# Design review: a minibinder for a Cytophagales DUF2846 domain-containing protein

Target sequence: MKNKPIRKLFLIVIIFSLFSCERRKSLYIYISNESYDQKEVPINVFIDDSLYIEDTIHFSIVSNNFDSYVFKIDNGDHEVKVVTDNLIEIKEIDFPKENYLTILYRYKLLGQEGREFYKNLYGKDHGYDTVLNPKQILIGIEENQDHVMY

Starting binder sequence: MRDELRYNEQLDFEPKGDGLEFYLTIVSEDDPDEFNERYYYDFKFNEDHPDGEASPEEYARIYRVLRAKAFEFIEKLLQ

This is the structural model for those sequences.
């Protein structure tokens, strides 16, 4: 019996293996500090328990201003954990189908004008630190929208 | 070969003619001299915009269009 077909099959497998080793796809992570009352927030992002982002995110008054990160990671399910101070949020992603993460930090207290309004309403000596937005991490997950008709 | 990249992204717009000019700016945070790119999208008002505003859906679509242009650039850097 000749093993020529087996050699051709082995070569075909090697060629497929080389094609299967093509580049990994990109995970995009966007981080914004939308906290009016915490101008700088330390944020750590872990993917499958490995630290990928260690950064301090500055507040931006302009919407849609992001500290953006891109990483090459393997296909499959990944656990993304976001940690800020005493807050932890965890999301799972099905990569590369879900390849855009938006991470928002929010914290807002009643400002001086609002405090003056309550002072005028209830009289002097009332100080209120009313929490408009509690400290929170919001994680949005989006699918790939690479193809643009323009 | 590069496995990661860090950059700032900002979307903004301003009046232009009978519409808006949207622009997306990306700037390297790892090396500020590496890139500073800006992508534009001109949006024209029509009878569906009596108040001179883009709808939230139109805003989101324009943002995705501009991000796709930025992604092409970023992916070339990651090769």

The target is a DUF2846 domain-containing protein from Cytophagales, or possibly one domain of it. The 79-residue binder meets it in two ways. Its first strand pairs with the target, running backbone hydrogen bonds from binder D3, L5, Y7, E9 and L11 to target K72, V70, S68, F66 and N64, respectively. Its helix lies across a face that includes target S26, Y28, Y30 and Y100. Nearby, binder loop residue E29 sits close to target D55 and D67.

However plausible they look, the structures and binding effects described here are computed predictions, not measurements. Each trial makes one edit to the baseline, which is the best design up to that point.

## The helix and the paired strand

Trial 1 makes F71A in the binder's helix, where the phenylalanine rests against target Y28, Y30 and Y100. For binding to the target, the edit is predicted to be beneficial. A71 still touches target Y28, and its backbone now forms a hydrogen bond to that residue. Elsewhere, binder L11 gains packing against target N64, while binder Y59 and A68 lose their contacts with target N64 and V148, respectively. The large ring may have crowded the tyrosines, with alanine letting the helix settle more comfortably. F71A joins the baseline.

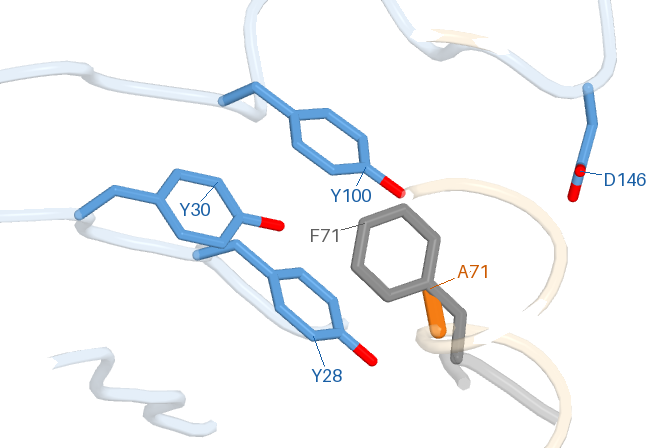
F71A beside target Y28, Y30, Y100 and D146, with the old side chain in gray, the new one in orange and target residues in blue. Dashes in these pictures mark polar contacts in a single prediction; a bond that most other predictions lack is treated as absent in the text.

Trial 2 makes R6V in the binder's strand, replacing an arginine that lies against target Y69. With R6V in place, the modelled binder appears to underperform the baseline by a wide margin. No reliable pose emerges, so the new contacts are unknown. Valine generally suits strands, but it may be too short to cover the tyrosine ring as arginine can. R6 stays.

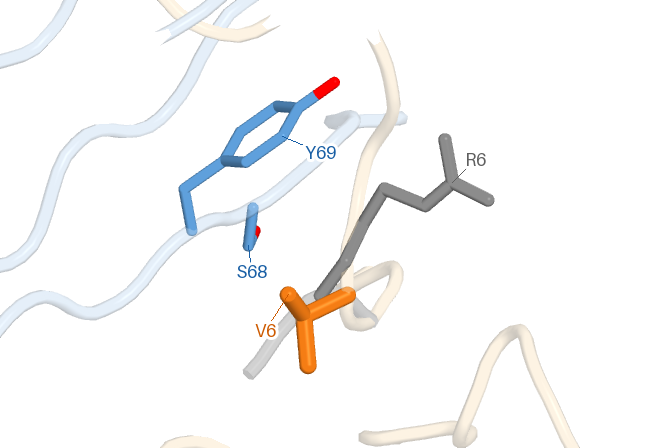
R6V, overlaid on the earlier design's pose, with target S68 and Y69.

Trial 3 makes E75K in the helix. The glutamate hydrogen-bonds to target S26 and Y28 and forms a salt bridge with target K72. Provided E75K is present, the binder's hold on the target is expected to loosen sharply. The variant cannot be placed with confidence. Charge reversal is a likely cause, since lysine would face another lysine and cannot accept hydrogen bonds from the nearby hydroxyls. The edit is dropped.

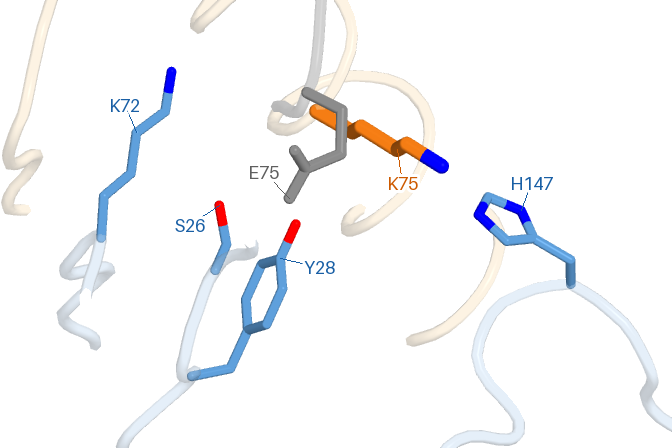
E75K with target S26, Y28, K72 and H147.

Trial 4 makes E75F, removing the same links to target S26, Y28 and K72. The predicted interaction loses much of its strength against the baseline, and again the bound arrangement is uncertain. Phenylalanine is uncharged, so repulsion cannot be the whole explanation at this position. A bulky ring with no polar group probably leaves the glutamate's partners unsatisfied. E75 stays.

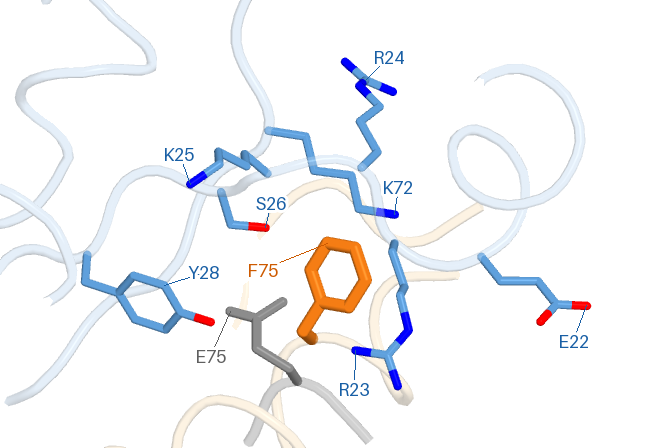
E75F with the target segment from E22 to S26, along with Y28 and K72.

Trial 5 makes E9K in the strand. In the baseline, E9 leans on target Y30 while its backbone pairs with target F66. The edit renders the binder far less potent at binding in the prediction. There is no dependable structure to inspect, but a positive charge may be poorly tolerated in this aromatic part of the site. The baseline is unchanged.

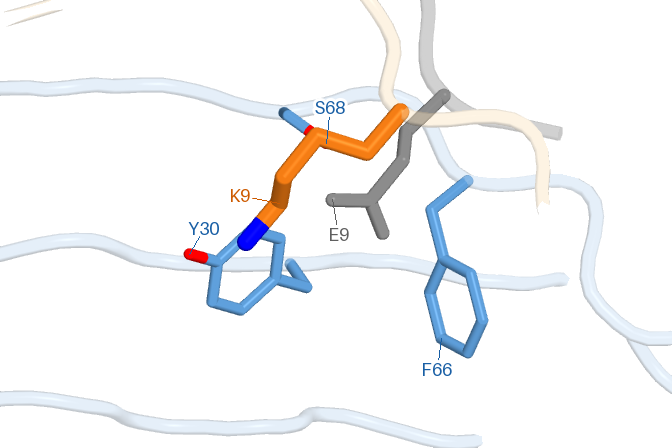
E9K, overlaid on the earlier design's pose, with target Y30, F66 and S68.

## Around the target strand from S68 to K72

Trial 6 makes E4L, where the binder's glutamate lies against target F71. In predicted binding, the advantage goes to the baseline. Leucine still touches target F71, but binder D3 loses its backbone hydrogen bond with target K72, and binder E29 comes close to the like-charged target D55. The more hydrophobic side chain seems to add little while disturbing the end of the strand pairing. E4 stays.

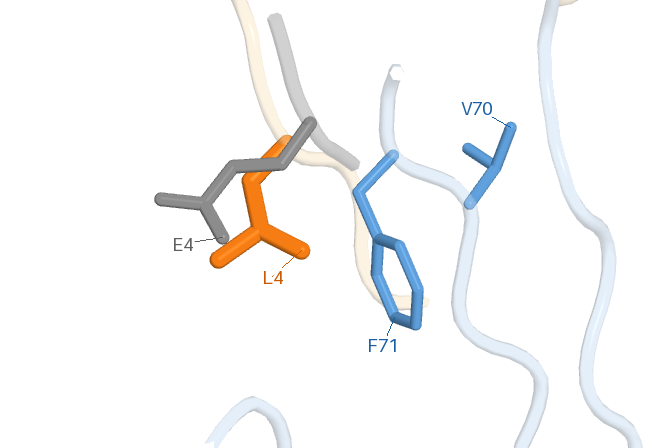
E4L with target V70 and F71.

Trial 7 makes L78D near the end of the helix, where leucine nestles against target V70 and K72. The edit is predicted to be severely detrimental to binding, and it yields no trustworthy pose. Aspartate could in principle pair with the lysine, but this position probably depends on nonpolar contact with the valine and the lysine's hydrocarbon stem. L78 is retained.

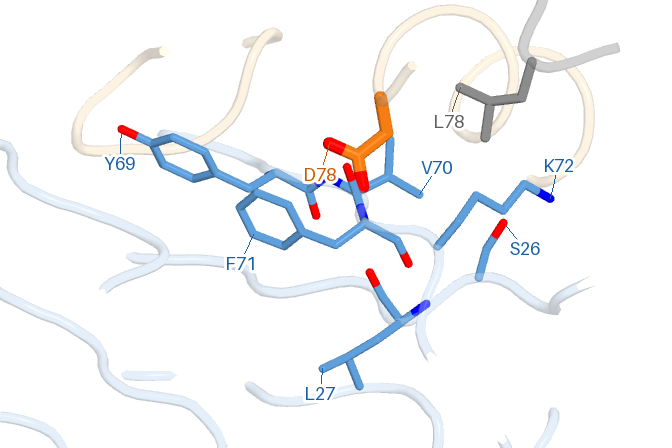
L78D, overlaid on the earlier design's pose, with target S26, L27 and Y69 through K72.

Trial 8 makes Y7D in the middle of the binder's strand. The tyrosine both packs against target S68 and pairs with its backbone. With Y7D in place, the binder appears to fall far short of the baseline in computed binding. Its position on the target is unresolved. Aspartate offers little packing surface and is a poor strand former, either of which could undermine the pairing. The edit is dropped.

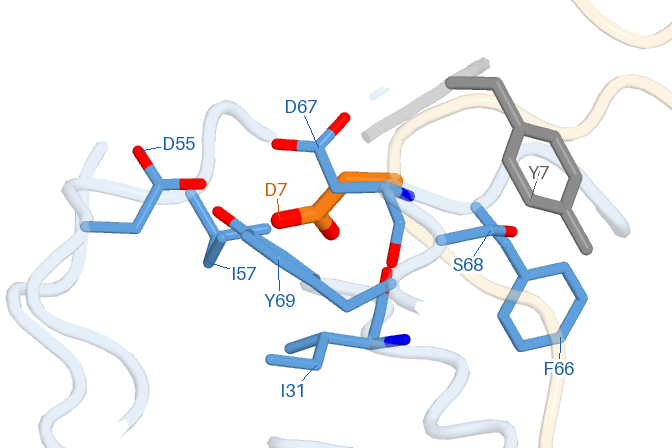
Y7D, overlaid on the earlier design's pose, with target I31, D55, I57 and F66 through Y69.

Trial 9 makes E75N, returning to the glutamate that engages target S26, Y28 and K72. With asparagine there, the binder's hold is predicted to loosen. N75 keeps the hydrogen bonds to target S26 and Y28 but lacks the salt bridge. At target N64, binder Y59 regains its hydrogen bond and binder L11 loses its packing. The setback is milder than with lysine or phenylalanine, suggesting that hydrogen bonding and negative charge both contribute. E75 stays.

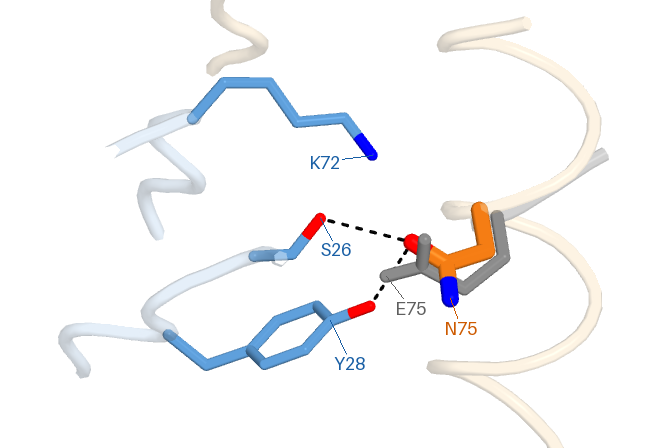
E75N with target S26, Y28 and K72.

## The loop and its neighbouring strand contacts

Trial 10 makes E29R in the binder's loop, where the baseline glutamate sits near the similarly negative target D67. The interaction made by this variant gains predicted strength over the baseline. R29 forms a salt bridge with target D55, although binder Q10 loses its hydrogen bond to target N65. The likely benefit is that repulsion at an acidic patch becomes attraction. The baseline now carries F71A and E29R.

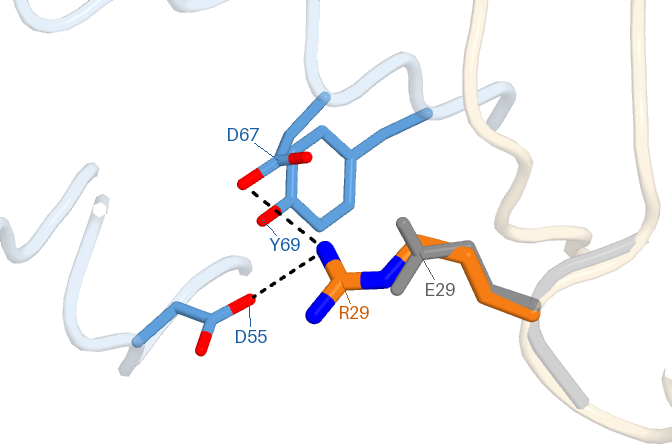
E29R with target D55, D67 and Y69.

Trial 11 makes L5I at a strand position whose backbone pairs with target V70. The edit leaves the modelled binder neither clearly more nor clearly less potent at binding. Isoleucine preserves the pairing and adds packing against that valine, while binder N8 and Q10 gain hydrogen bonds to target D67 and N65, respectively. The added contacts do not explain why the result is level. L5I is not carried forward.

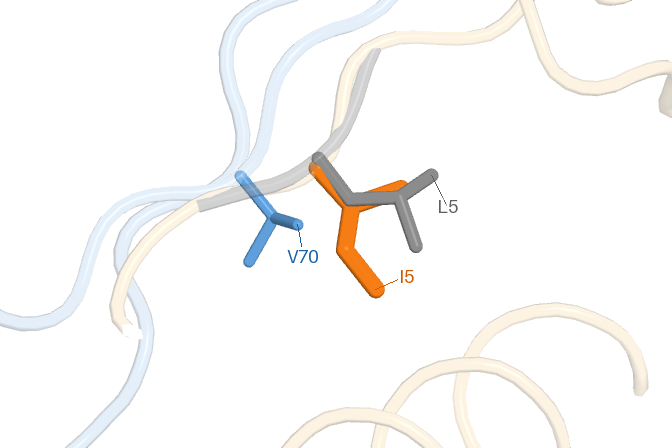
L5I with target V70.

Trial 12 makes N8H, replacing an asparagine that now only grazes target F66 and D67. Against the baseline, predicted binding is roughly a tie. Histidine forms a hydrogen bond to target D67, but a bond of this kind may gain little over the bonds to water that it replaces. The baseline keeps N8.

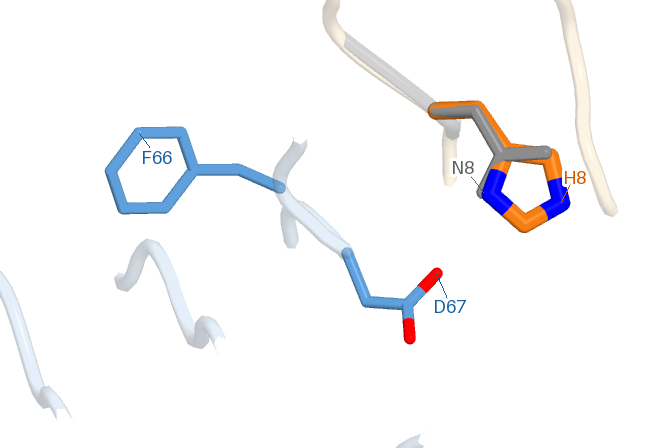
N8H with target F66 and D67.

## Beside target F71 and K72

Trial 13 makes E75R, again replacing the helix glutamate that bonds to target S26, Y28 and K72. For binding, the edit is computed to be strongly detrimental. Arginine merely brushes target Y28, and the glutamate's hydrogen bonds and salt bridge are gone. New hydrogen bonds from binder E9 to target S68, and from the backbone of binder L78 to target K72, do not compensate. As with lysine, a positive donor seems ill suited to a site that favors a negative acceptor. E75 stays.

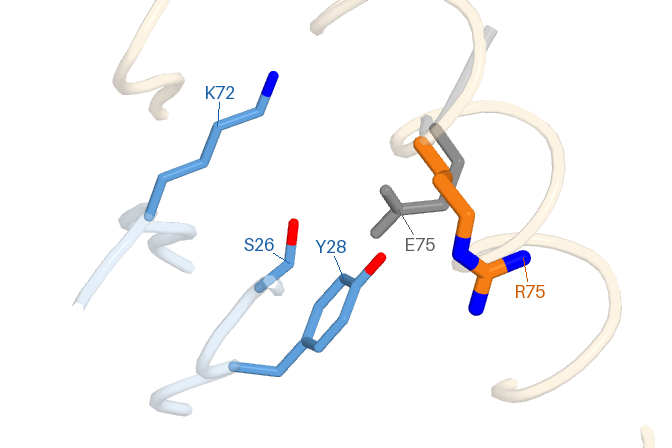
E75R with target S26, Y28 and K72.

Trial 14 makes E4G, removing the side chain that rests on target F71. With glycine present, the binder's hold is expected to loosen. G4 makes only glancing contact with target V70 and F71, and binder A71 loses its backbone hydrogen bond to target Y28. Binder L5, Q10 and Y63 gain contacts with target V70, N65 and N64, respectively. Lost packing and a more flexible strand plausibly outweigh those gains. The edit is dropped.

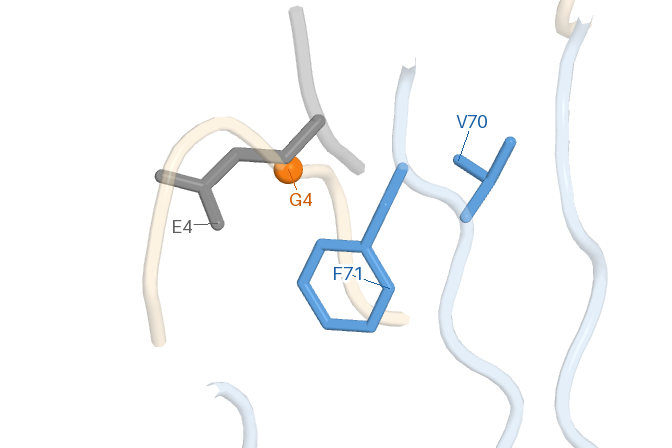
E4G with target V70 and F71.

## The strand beside target Y30 and F66

Trial 15 makes E9F, where the glutamate touches target Y30 and pairs with the backbone of target F66. The variant's modelled interaction is far weaker than the baseline's, and no convincing pose is found. Aromatic neighbours do not guarantee room for another ring, and phenylalanine may be too wide and rigid for this space. The baseline is unchanged.

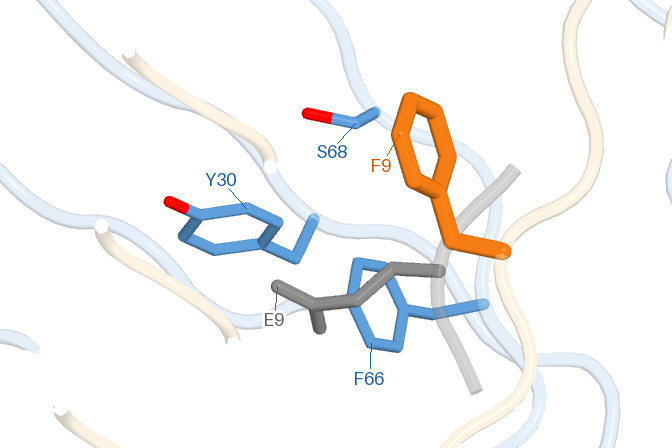
E9F with target Y30, F66 and S68.

Trial 16 makes N8V at the position that lightly touches target F66 and D67. The edit is predicted to render the binder much less potent at binding, with no well-defined placement on the target. The asparagine's sparse contacts do not explain so large a loss. Since histidine is tolerated, the position may need a polar side chain or may not accommodate branching close to the backbone. N8 stays.

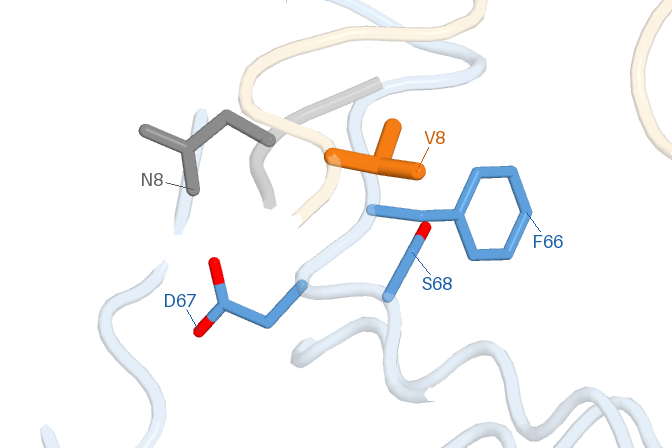
N8V, overlaid on the earlier design's pose, with target F66, D67 and S68.

Trial 17 makes E9M, replacing the glutamate that lies against target Y30 and pairs with target F66. In predicted binding, the advantage goes to the variant. Methionine keeps these contacts and adds side-chain packing against target F66. Binder R67 gains packing against target Y100 and a salt bridge with target E142, and binder E75 now rests against target Y28. Binder L11 loses packing with target N64, as does binder R64 with target D146 and H147. A flexible, uncharged chain probably fits among the aromatics where charged lysine and rigid phenylalanine do not. E9M is carried forward.

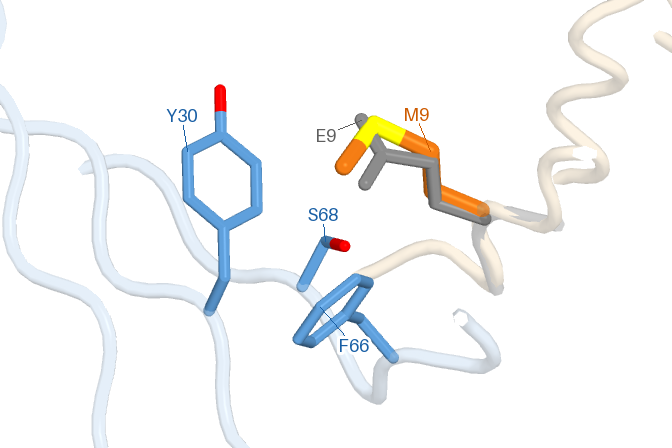
E9M with target Y30, F66 and S68.

## The whole interface

The best design overall combines E9M, E29R and F71A. It is predicted to bind far better than the starting design, and its interface is modelled with confidence.

Final binder sequence: MRDELRYNMQLDFEPKGDGLEFYLTIVSRDDPDEFNERYYYDFKFNEDHPDGEASPEEYARIYRVLRAKAAEFIEKLLQ

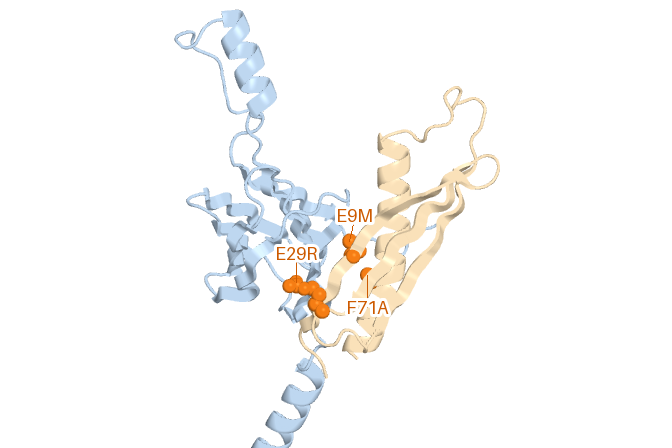
The final complex, with the target in pale blue, the binder in pale orange and the side chains that differ from the start as orange spheres.

The predictions favor a binder strand that pairs with the target from N64 to K72 through binder positions 3, 5, 7, 9 and 11. Its side chains matter too: E4 fares better than leucine or glycine, R6 far better than valine, and Y7 far better than aspartate. Position 9 favors a flexible, nonpolar methionine against target Y30 and F66, and disfavors lysine and phenylalanine. Position 5 accepts leucine or isoleucine, while position 8 accepts asparagine or histidine but not valine.

In the binder's loop, the predictions favor a positive charge at position 29, where the final arginine forms salt bridges with target D55 and D67 and a hydrogen bond to target Y69. On the helix, they favor a small residue at 71 against target Y28, and nonpolar leucine over aspartate at 78 against target V70 and K72. Binder position 75 does best with glutamate, which engages target S26, Y28 and K72 together. Asparagine only partly fills that role, and positive or bulky nonpolar side chains are the ones to avoid there.